# Side-chain swaps in a minibinder against a Flammeovirgaceae protein

The target was a protein annotated as a viral A-type inclusion protein, from a Flammeovirgaceae bacterium, and the sequence may be one domain of it. Its site was a mostly helical surface with an adjoining loop, addressed by an 83-residue minibinder. All structures were predictions, and the binding outcomes were computed from their interfaces rather than measured.

Target sequence: MRYIYILFFLISCSNNNDLHLSNVELLDDIMKEHDELMLEMKNIKNIKSSLLEIDGIEEDNETVKNLDIARMSMMNFMKDFSNEFAFDKYPMDKKTHENLEGIDLLQVNNKLNDFKENIDDVSEKFETSLTSGQKILNGID

Starting binder: MFKVIKVEFDENIEAVFVDVERIVDGEKYIYKFAYDLLSEDLFPSPSGYGSKSQPEGLTSEEIEEVEEIALEAAKKLAEEVKQ

The two are predicted to dock like this:
């Protein structure tokens, strides 16, 4: 019986350290992808503008709407992420990494995984809408 | 004390970016915001390009203060751009 308690305690301690390292890695990945997509925002605008110069293409065009949805999904990601992970809280504030006591590492890990999926979905919307738009522009020449 | 040190319109993103500086015991802290001209909404901008997270936490009252300062600065430039 006592050896069972020792084993569970050791497993719990290892999982906490692994969860923190996972949270840091997830945050770094999310922030890197965010920064890359912010640089791509000009391409969203430029391709939309070029498409609207074509006779018969208007704001209700499916590809134009998908470019707008991609932009909006990026802005909504930034808003939702900053509402959940303020820059003065774990894991955004590196000072909070020095003492993990009282931090629900699993809850944060679950939320960061959800945001990783969200930013990956934004990235797919960027790739799809930009590729479709560029294909239309290339096909008229 | 919070001081606005950058207000910049990005035509490609259609947003105003605001940097607010805070000095505590000789240390500088920069708080970054985005104001989306299309949604007319202000929110903290995540750190860019592998930047370290912000060094010191704010109270709820300080968060409200820095957001009000950033919003006022962003709206002023946004109105100038819309003309």
């Amino acid at each position: 019986m006592r050896y069972i308690y020792i084993l569970f305690f050791l497993i719990s301690c290892s999982n906490n350290n692994d969860l923190h390292l996972s949270n840091v890695e997830l945050l770094d990945d999310i922030m890197k992808e965010h920064d890359e997509l912010m640089l791509e925002m000009k391409n969203i605008k430029n391709i939309k503008s070029s498409l609207l110069e074509i006779d018969g293409i208007e704001e209700d065009n499916e590809t134009v709407k998908n470019l707008d949805i991609a932009r909006m999904s990026m802005m909504n990601f930034m808003k939702d992420f900053s509402n959940e992970f303020a820059f003065d809280k774990y894991p955004m504030d590196k000072k909070t990494h020095e003492n993990l006591e009282g931090i629900d590492l699993l809850q944060v890990n679950n939320k960061l995984n959800d945001f990783k999926e969200n930013i990956d979905d934004v990235s797919e919307k960027f790739e799809t809408s930009l590729t479709s738009g560029q294909k239309i522009l290339n096909g008229i020449d | 004390m919070f001081k606005v040190i950058k207000v910049e319109f990005d035509e490609n993103i259609e947003a105003v970016f605001v940097d607010v500086e805070r000095i505590v015991d000789g240390e500088k802290y920069i708080y970054k915001f985005a104001y989306d001209l299309l949604s007319e909404d202000l929110f903290p901008s995540p750190s860019g390009y592998g930047s370290k997270s912000q060094p010191e936490g704010l109270t709820s009252e300080e968060i409200e203060e820095v957001e009000e300062i950033a919003l006022e600065a962003a709206k002023k430039l946004a109105e100038e751009v819309k003309q």

At the start, binder I13 lay against target M38, M41 and M75, and binder F43 against target M78 and K79. Binder D36 and D41 formed salt bridges with target R71 and K79, respectively, and several binder residues gathered around target F87. Each round applied one or more swaps to the running best and was compared with it.

## 1. E56L

E56L was predicted to strengthen binding and entered the running best. The binder's loop glutamate had lain at the edge of target D88 and D93, whereas leucine grazed target F87. With so little direct contact, the gain may have come from removing a negative charge near acidic residues.

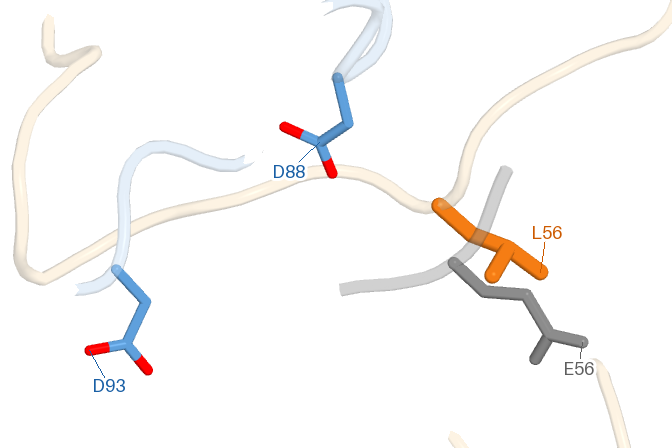
E56L with target D88 and D93; close-ups show the old side chain in gray, the new one in orange and target residues in blue. Throughout, dashed lines are the polar contacts of just the one model drawn; the text counts only contacts that most of the models share.

## 2. E14K

With E14K, predicted affinity decreased sharply. The glutamate, on the binder's second strand, had only brushed target K45 and R71, but the lysine variant could not be placed reliably on the target. Repulsion from those basic residues was a plausible cause.

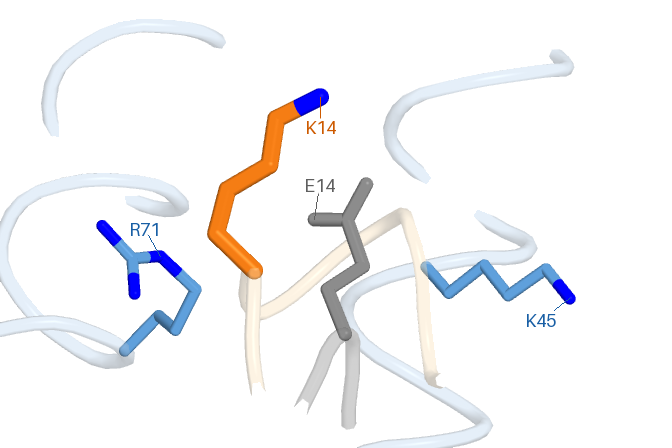
E14K with target K45 and R71.

## 3. A34G+Y49K+P55V

A34G+Y49K+P55V was predicted to bind far worse. Binder position 34 lost a faint contact with target M78, and K49 found no stable partner where tyrosine had rested on target M92. V55 still lay against target F87, but the binder shifted and its P44 left that ring. The loss could not be assigned to any one swap.

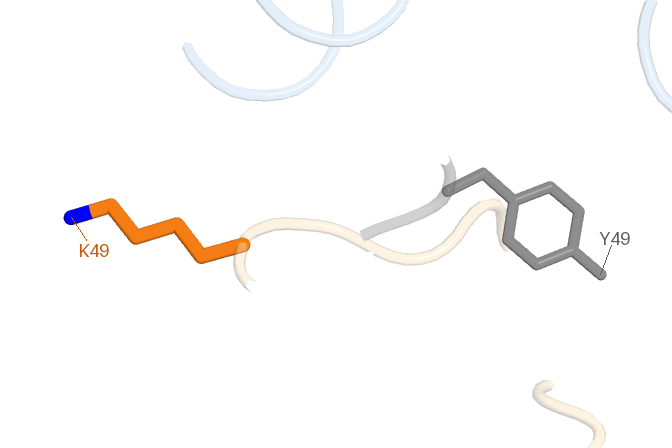
Y49K, with the old binder laid onto the new pose and no target residue close enough to draw.

## 4. E14R

E14R was predicted to be very harmful. As with lysine, the light contacts with target K45 and R71 gave way to an uncertain placement of the whole binder. The agreement between two differently shaped basic side chains pointed to charge.

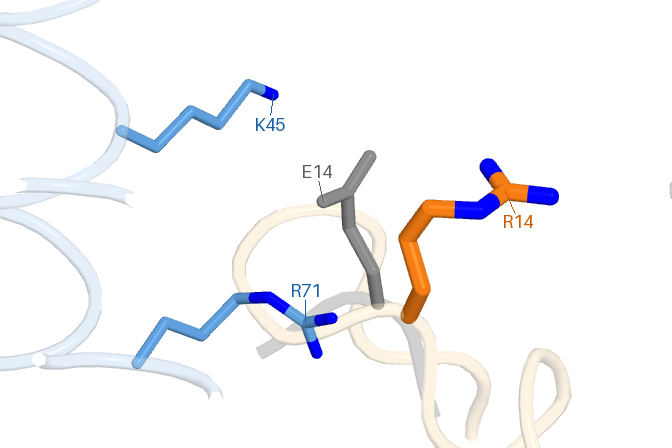
E14R with target K45 and R71.

## 5. P44Y+S47H+S53L

Predicted affinity decreased steeply with P44Y+S47H+S53L. Binder Y44 kept the proline's backbone hydrogen bond to target S82 and its packing on S82, A86 and F87. Position 47 stayed marginally in touch with target H34 and D35, and position 53 stayed clear of the target. Binder F43 even gained target M75, and binder I63 reached target D88, so the contacts did not explain the loss.

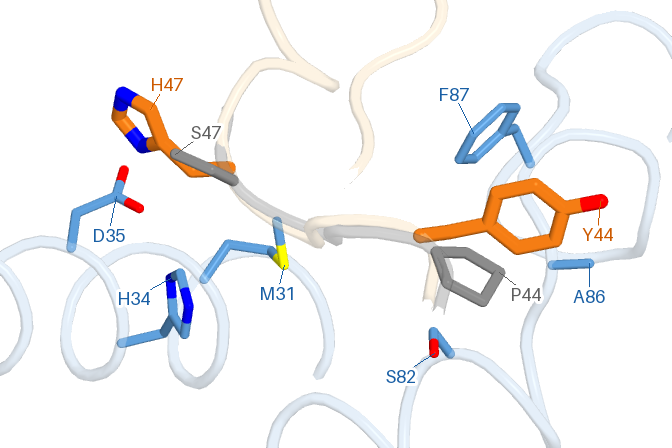
P44Y and S47H with target M31, H34, D35, S82, A86 and F87.

## 6. A15V

A15V was predicted to weaken binding. Alanine, on the binder's second strand, had skimmed target M75, and valine skimmed both M75 and R71. The branched side chain added no firm packing and may have crowded this part of the interface.

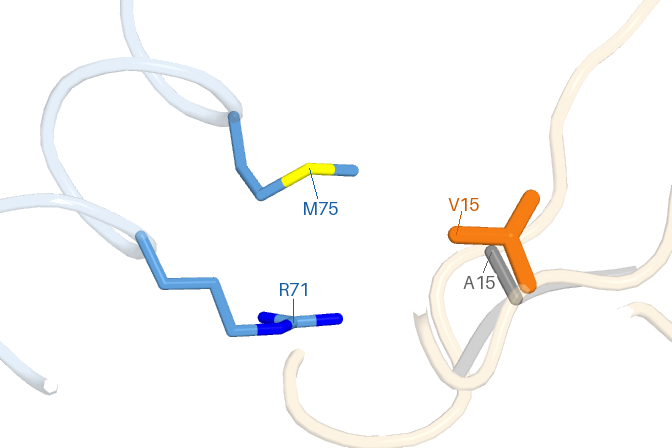
A15V with target R71 and M75.

## 7. Q54A

The Q54A variant was predicted to bind worse. In the running best, this binder loop glutamine leaned on target M92, while alanine made no lasting contact. Binder Y49 picked up target L27, but this apparently did not make up for the shortened side chain.

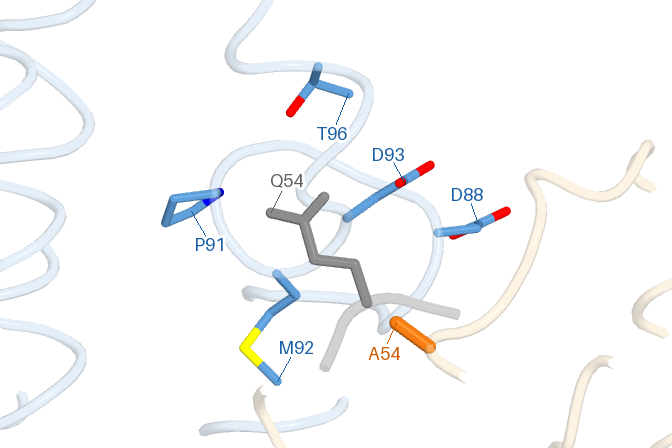
Q54A with target D88, P91, M92, D93 and T96.

## 8. G48P

G48P was predicted to be harmful. The binder's glycine had just reached target D35, whereas proline settled against target M31. A new nonpolar contact would ordinarily help, so the cost may have lain in forcing a rigid residue into a loop position suited to glycine.

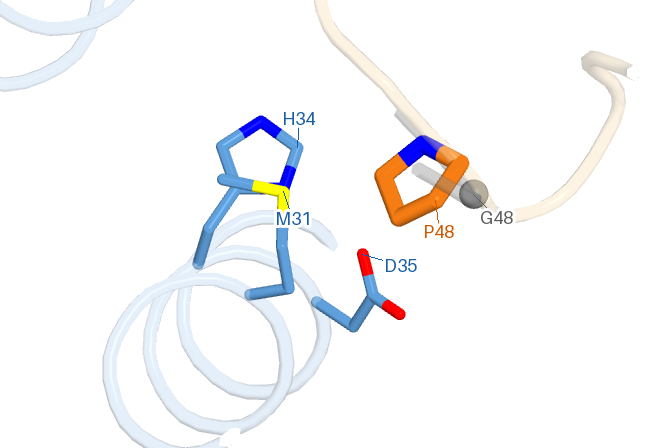
G48P with target M31, H34 and D35.

## 9. E14K+S51A+L56Y

E14K+S51A+L56Y was predicted to weaken binding greatly, and no dependable binding arrangement emerged. Binder S51 had hydrogen-bonded to target D28 through both backbone and side chain, and alanine lacked the hydroxyl for the latter. Binder L56 had only grazed target F87. Because E14K alone had been similarly disruptive, the round said little about the other swaps.

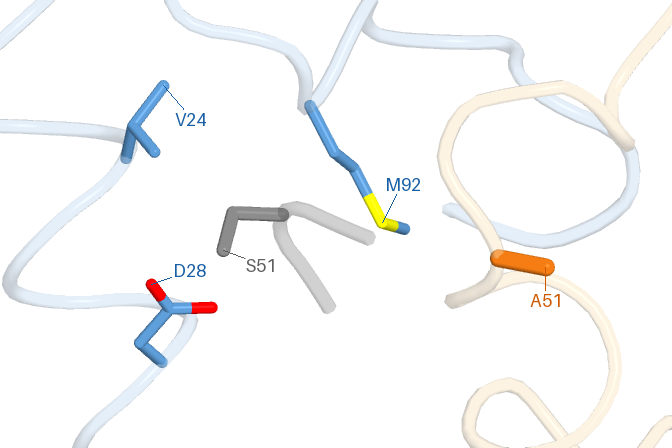
S51A with target V24, D28 and M92, the variant laid onto the earlier design's pose.

## 10. E14G

E14G left predicted affinity about the same and was not kept. Glycine retained a light contact with target R71 but not K45. Binder E11 lost its backbone hydrogen bond to target K45, and binder P55 came off target F87. The glutamate thus seemed dispensable, suggesting that lysine and arginine had done harm through what they added.

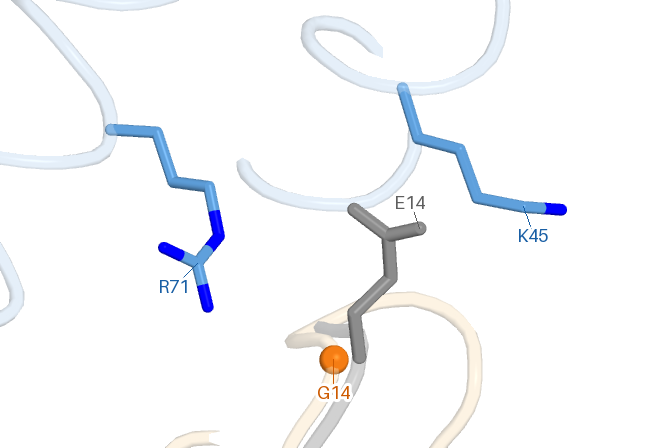
E14G with target K45 and R71.

## 11. F43L

With F43L, the binder was predicted to bind much worse. Leucine, on the fourth strand, still met target M78 and K79, but the neighboring binder P44 lost its backbone hydrogen bond to target S82. The broad aromatic ring may have filled this surface better and held the strand in position.

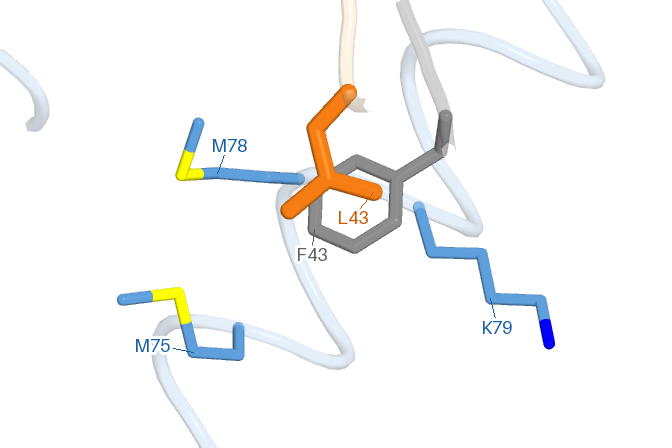
F43L with target M75, M78 and K79.

## 12. D36H

D36H caused a large decrease in predicted affinity. The aspartate, on the binder's third strand, had formed a salt bridge with target R71 and lain against target M75. With histidine, the binder had no reliable placement. A bulkier, mostly neutral ring probably could not replace that compact charge pair.

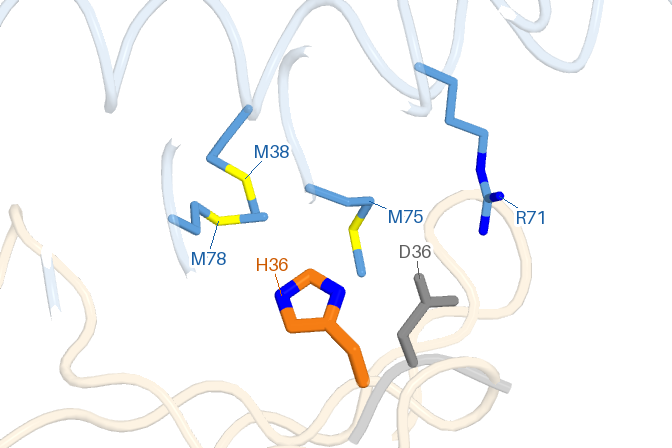
D36H with target M38, R71, M75 and M78.

## 13. I13Y

I13Y was predicted to be strongly harmful. Tyrosine preserved this binder loop's packing on target M38 and M41 and its backbone hydrogen bond to target R71, and added a hydrogen bond to the M38 backbone. However, it lost target M75, which binder F43 picked up, and binder P55 left target F87. The methionine cluster appeared to suit a compact aliphatic residue better than a long, polar-tipped ring.

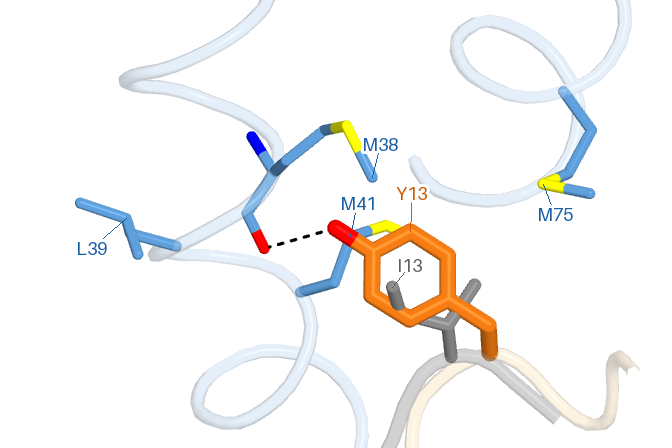
I13Y with target M38, L39, M41 and M75.

## 14. Q54Y

Predicted affinity decreased with Q54Y. The binder's tyrosine lay on target F87 instead of M92, the glutamine's partner. Both a smaller and a larger replacement had now given up M92 at a cost, suggesting that this contact was useful.

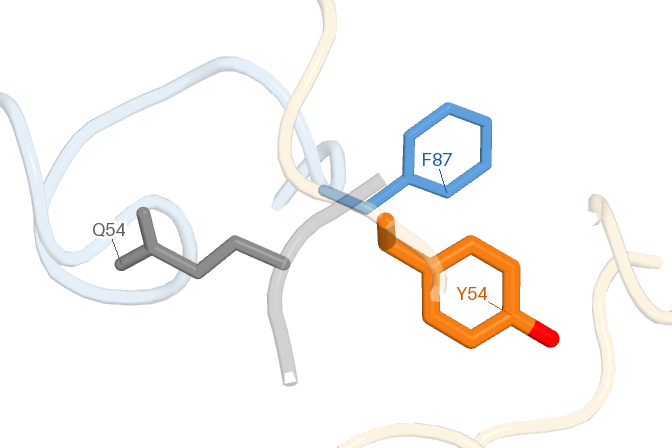
Q54Y with target F87, the old binder laid onto the new pose.

## 15. E14L+F17Y+L58Y

E14L+F17Y+L58Y was predicted to bind far worse. Binder L14 only brushed target R71, Y17 loosened the phenylalanine's contact with target M38, and Y58 traded packing on target F87 for a faint touch on D88. Binder E11 also lost its hydrogen bond to target K45, and binder P46 lost target F81. Weaker nonpolar packing was a likely contributor, although no swap was isolated.

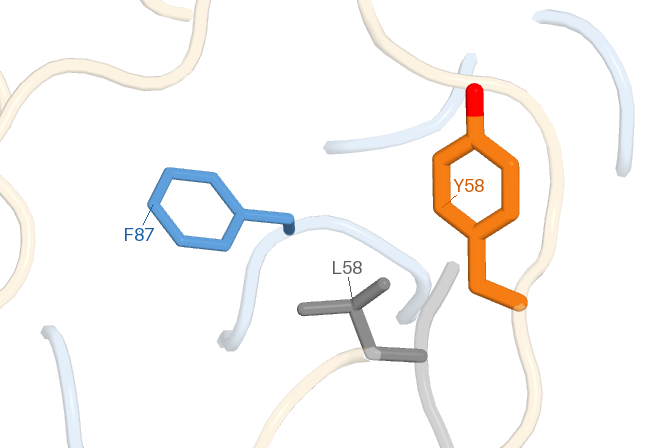
L58Y with target F87.

## 16. L38I+D41S+Y49I

L38I+D41S+Y49I was predicted to bind better, and all three swaps were carried forward. Binder position 38 stayed against target R71, while S41 reduced the salt bridge with target K79 to a slight contact. Binder I49 left target M92 and nestled among F81, S82, F85 and A86, as binder P46 withdrew from F81. This largely hydrophobic patch would suit isoleucine, but the gain could be credited only to the set.

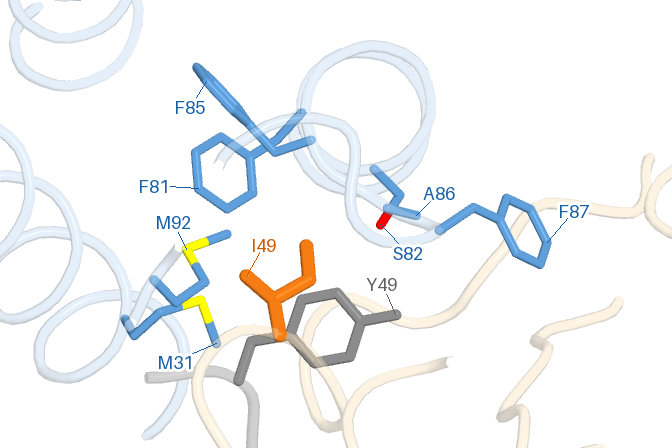
Y49I with target M31, F81, S82, F85, A86, F87 and M92.

## 17. P55K

P55K was predicted to be helpful and joined the running best. The binder's proline had by then only skirted target F87 and D88, whereas lysine lay loosely beside target D88 and D93. No salt bridge appeared, but longer-range attraction to these acids could explain the gain. Binder F43 also reached target M75, though that had occurred in poorer variants too.

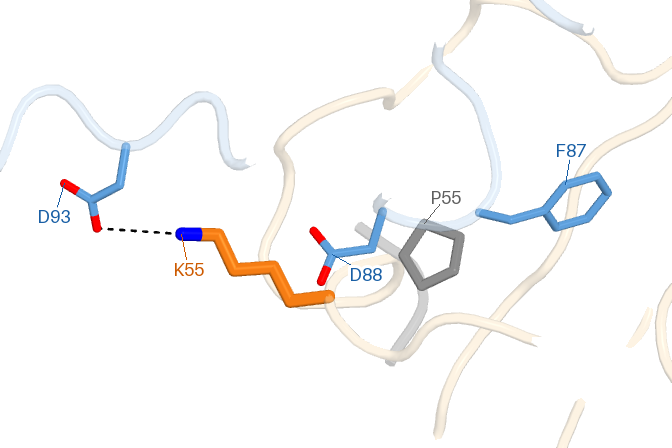
P55K with target F87, D88 and D93.

## 18. I63V

I63V was predicted to be harmless but brought no clear gain, so isoleucine stayed. Both residues, on the binder's first helix, rested against target F87, which suggested that the extra carbon mattered little.

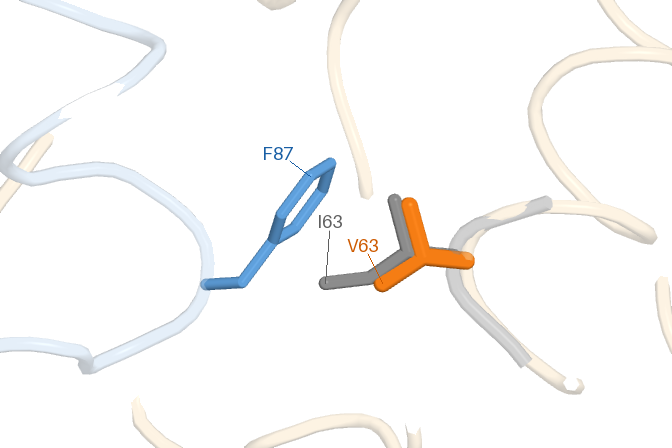
I63V with target F87.

## The final design

The best design overall came from round 17 and carried L38I+D41S+Y49I+P55K+E56L. It was predicted to bind far better than the starting binder, with a confidently modelled interface.

Final binder: MFKVIKVEFDENIEAVFVDVERIVDGEKYIYKFAYDLISESLFPSPSGIGSKSQKLGLTSEEIEEVEEIALEAAKKLAEEVKQ

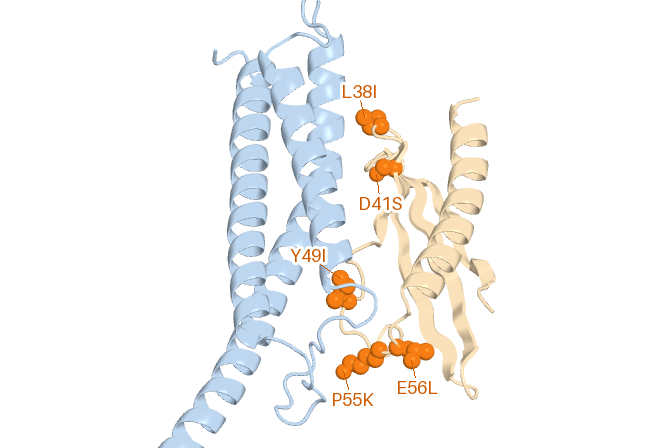
The whole final complex, with the target pale blue, the binder pale orange and side chains that differ from the start as orange spheres.

## What the predictions favored

The predictions favored close nonpolar packing along the target's methionine-rich helices. Binder I13 supplied a compact aliphatic side chain to target M38, M41 and M75, and binder F43 an aromatic ring to target M75, M78 and K79. Tyrosine at 13 and leucine at 43 were both costly. Binder P46 covered target M31, H34 and M78, while binder I49 met target F81, F85 and A86, although its benefit was never isolated. Target F87 was surrounded by binder Y31, F33, P44, L58 and I63, the last of which tolerated valine.

Charge appeared to matter in two regions. Target R71 favored aspartate at binder position 36, and lysine or arginine at nearby position 14 was best avoided. Near target D88 and D93, the predictions favored lysine at binder position 55 and leucine over glutamate at 56. The salt bridge to target K79 could be given up, at least alongside the other swaps of round 16.

Elsewhere in the binder, the predictions favored keeping alanine at 15, glycine at 48 and glutamine at 54. A new contact alone was a poor guide, since several variants gained one and were still predicted to bind worse.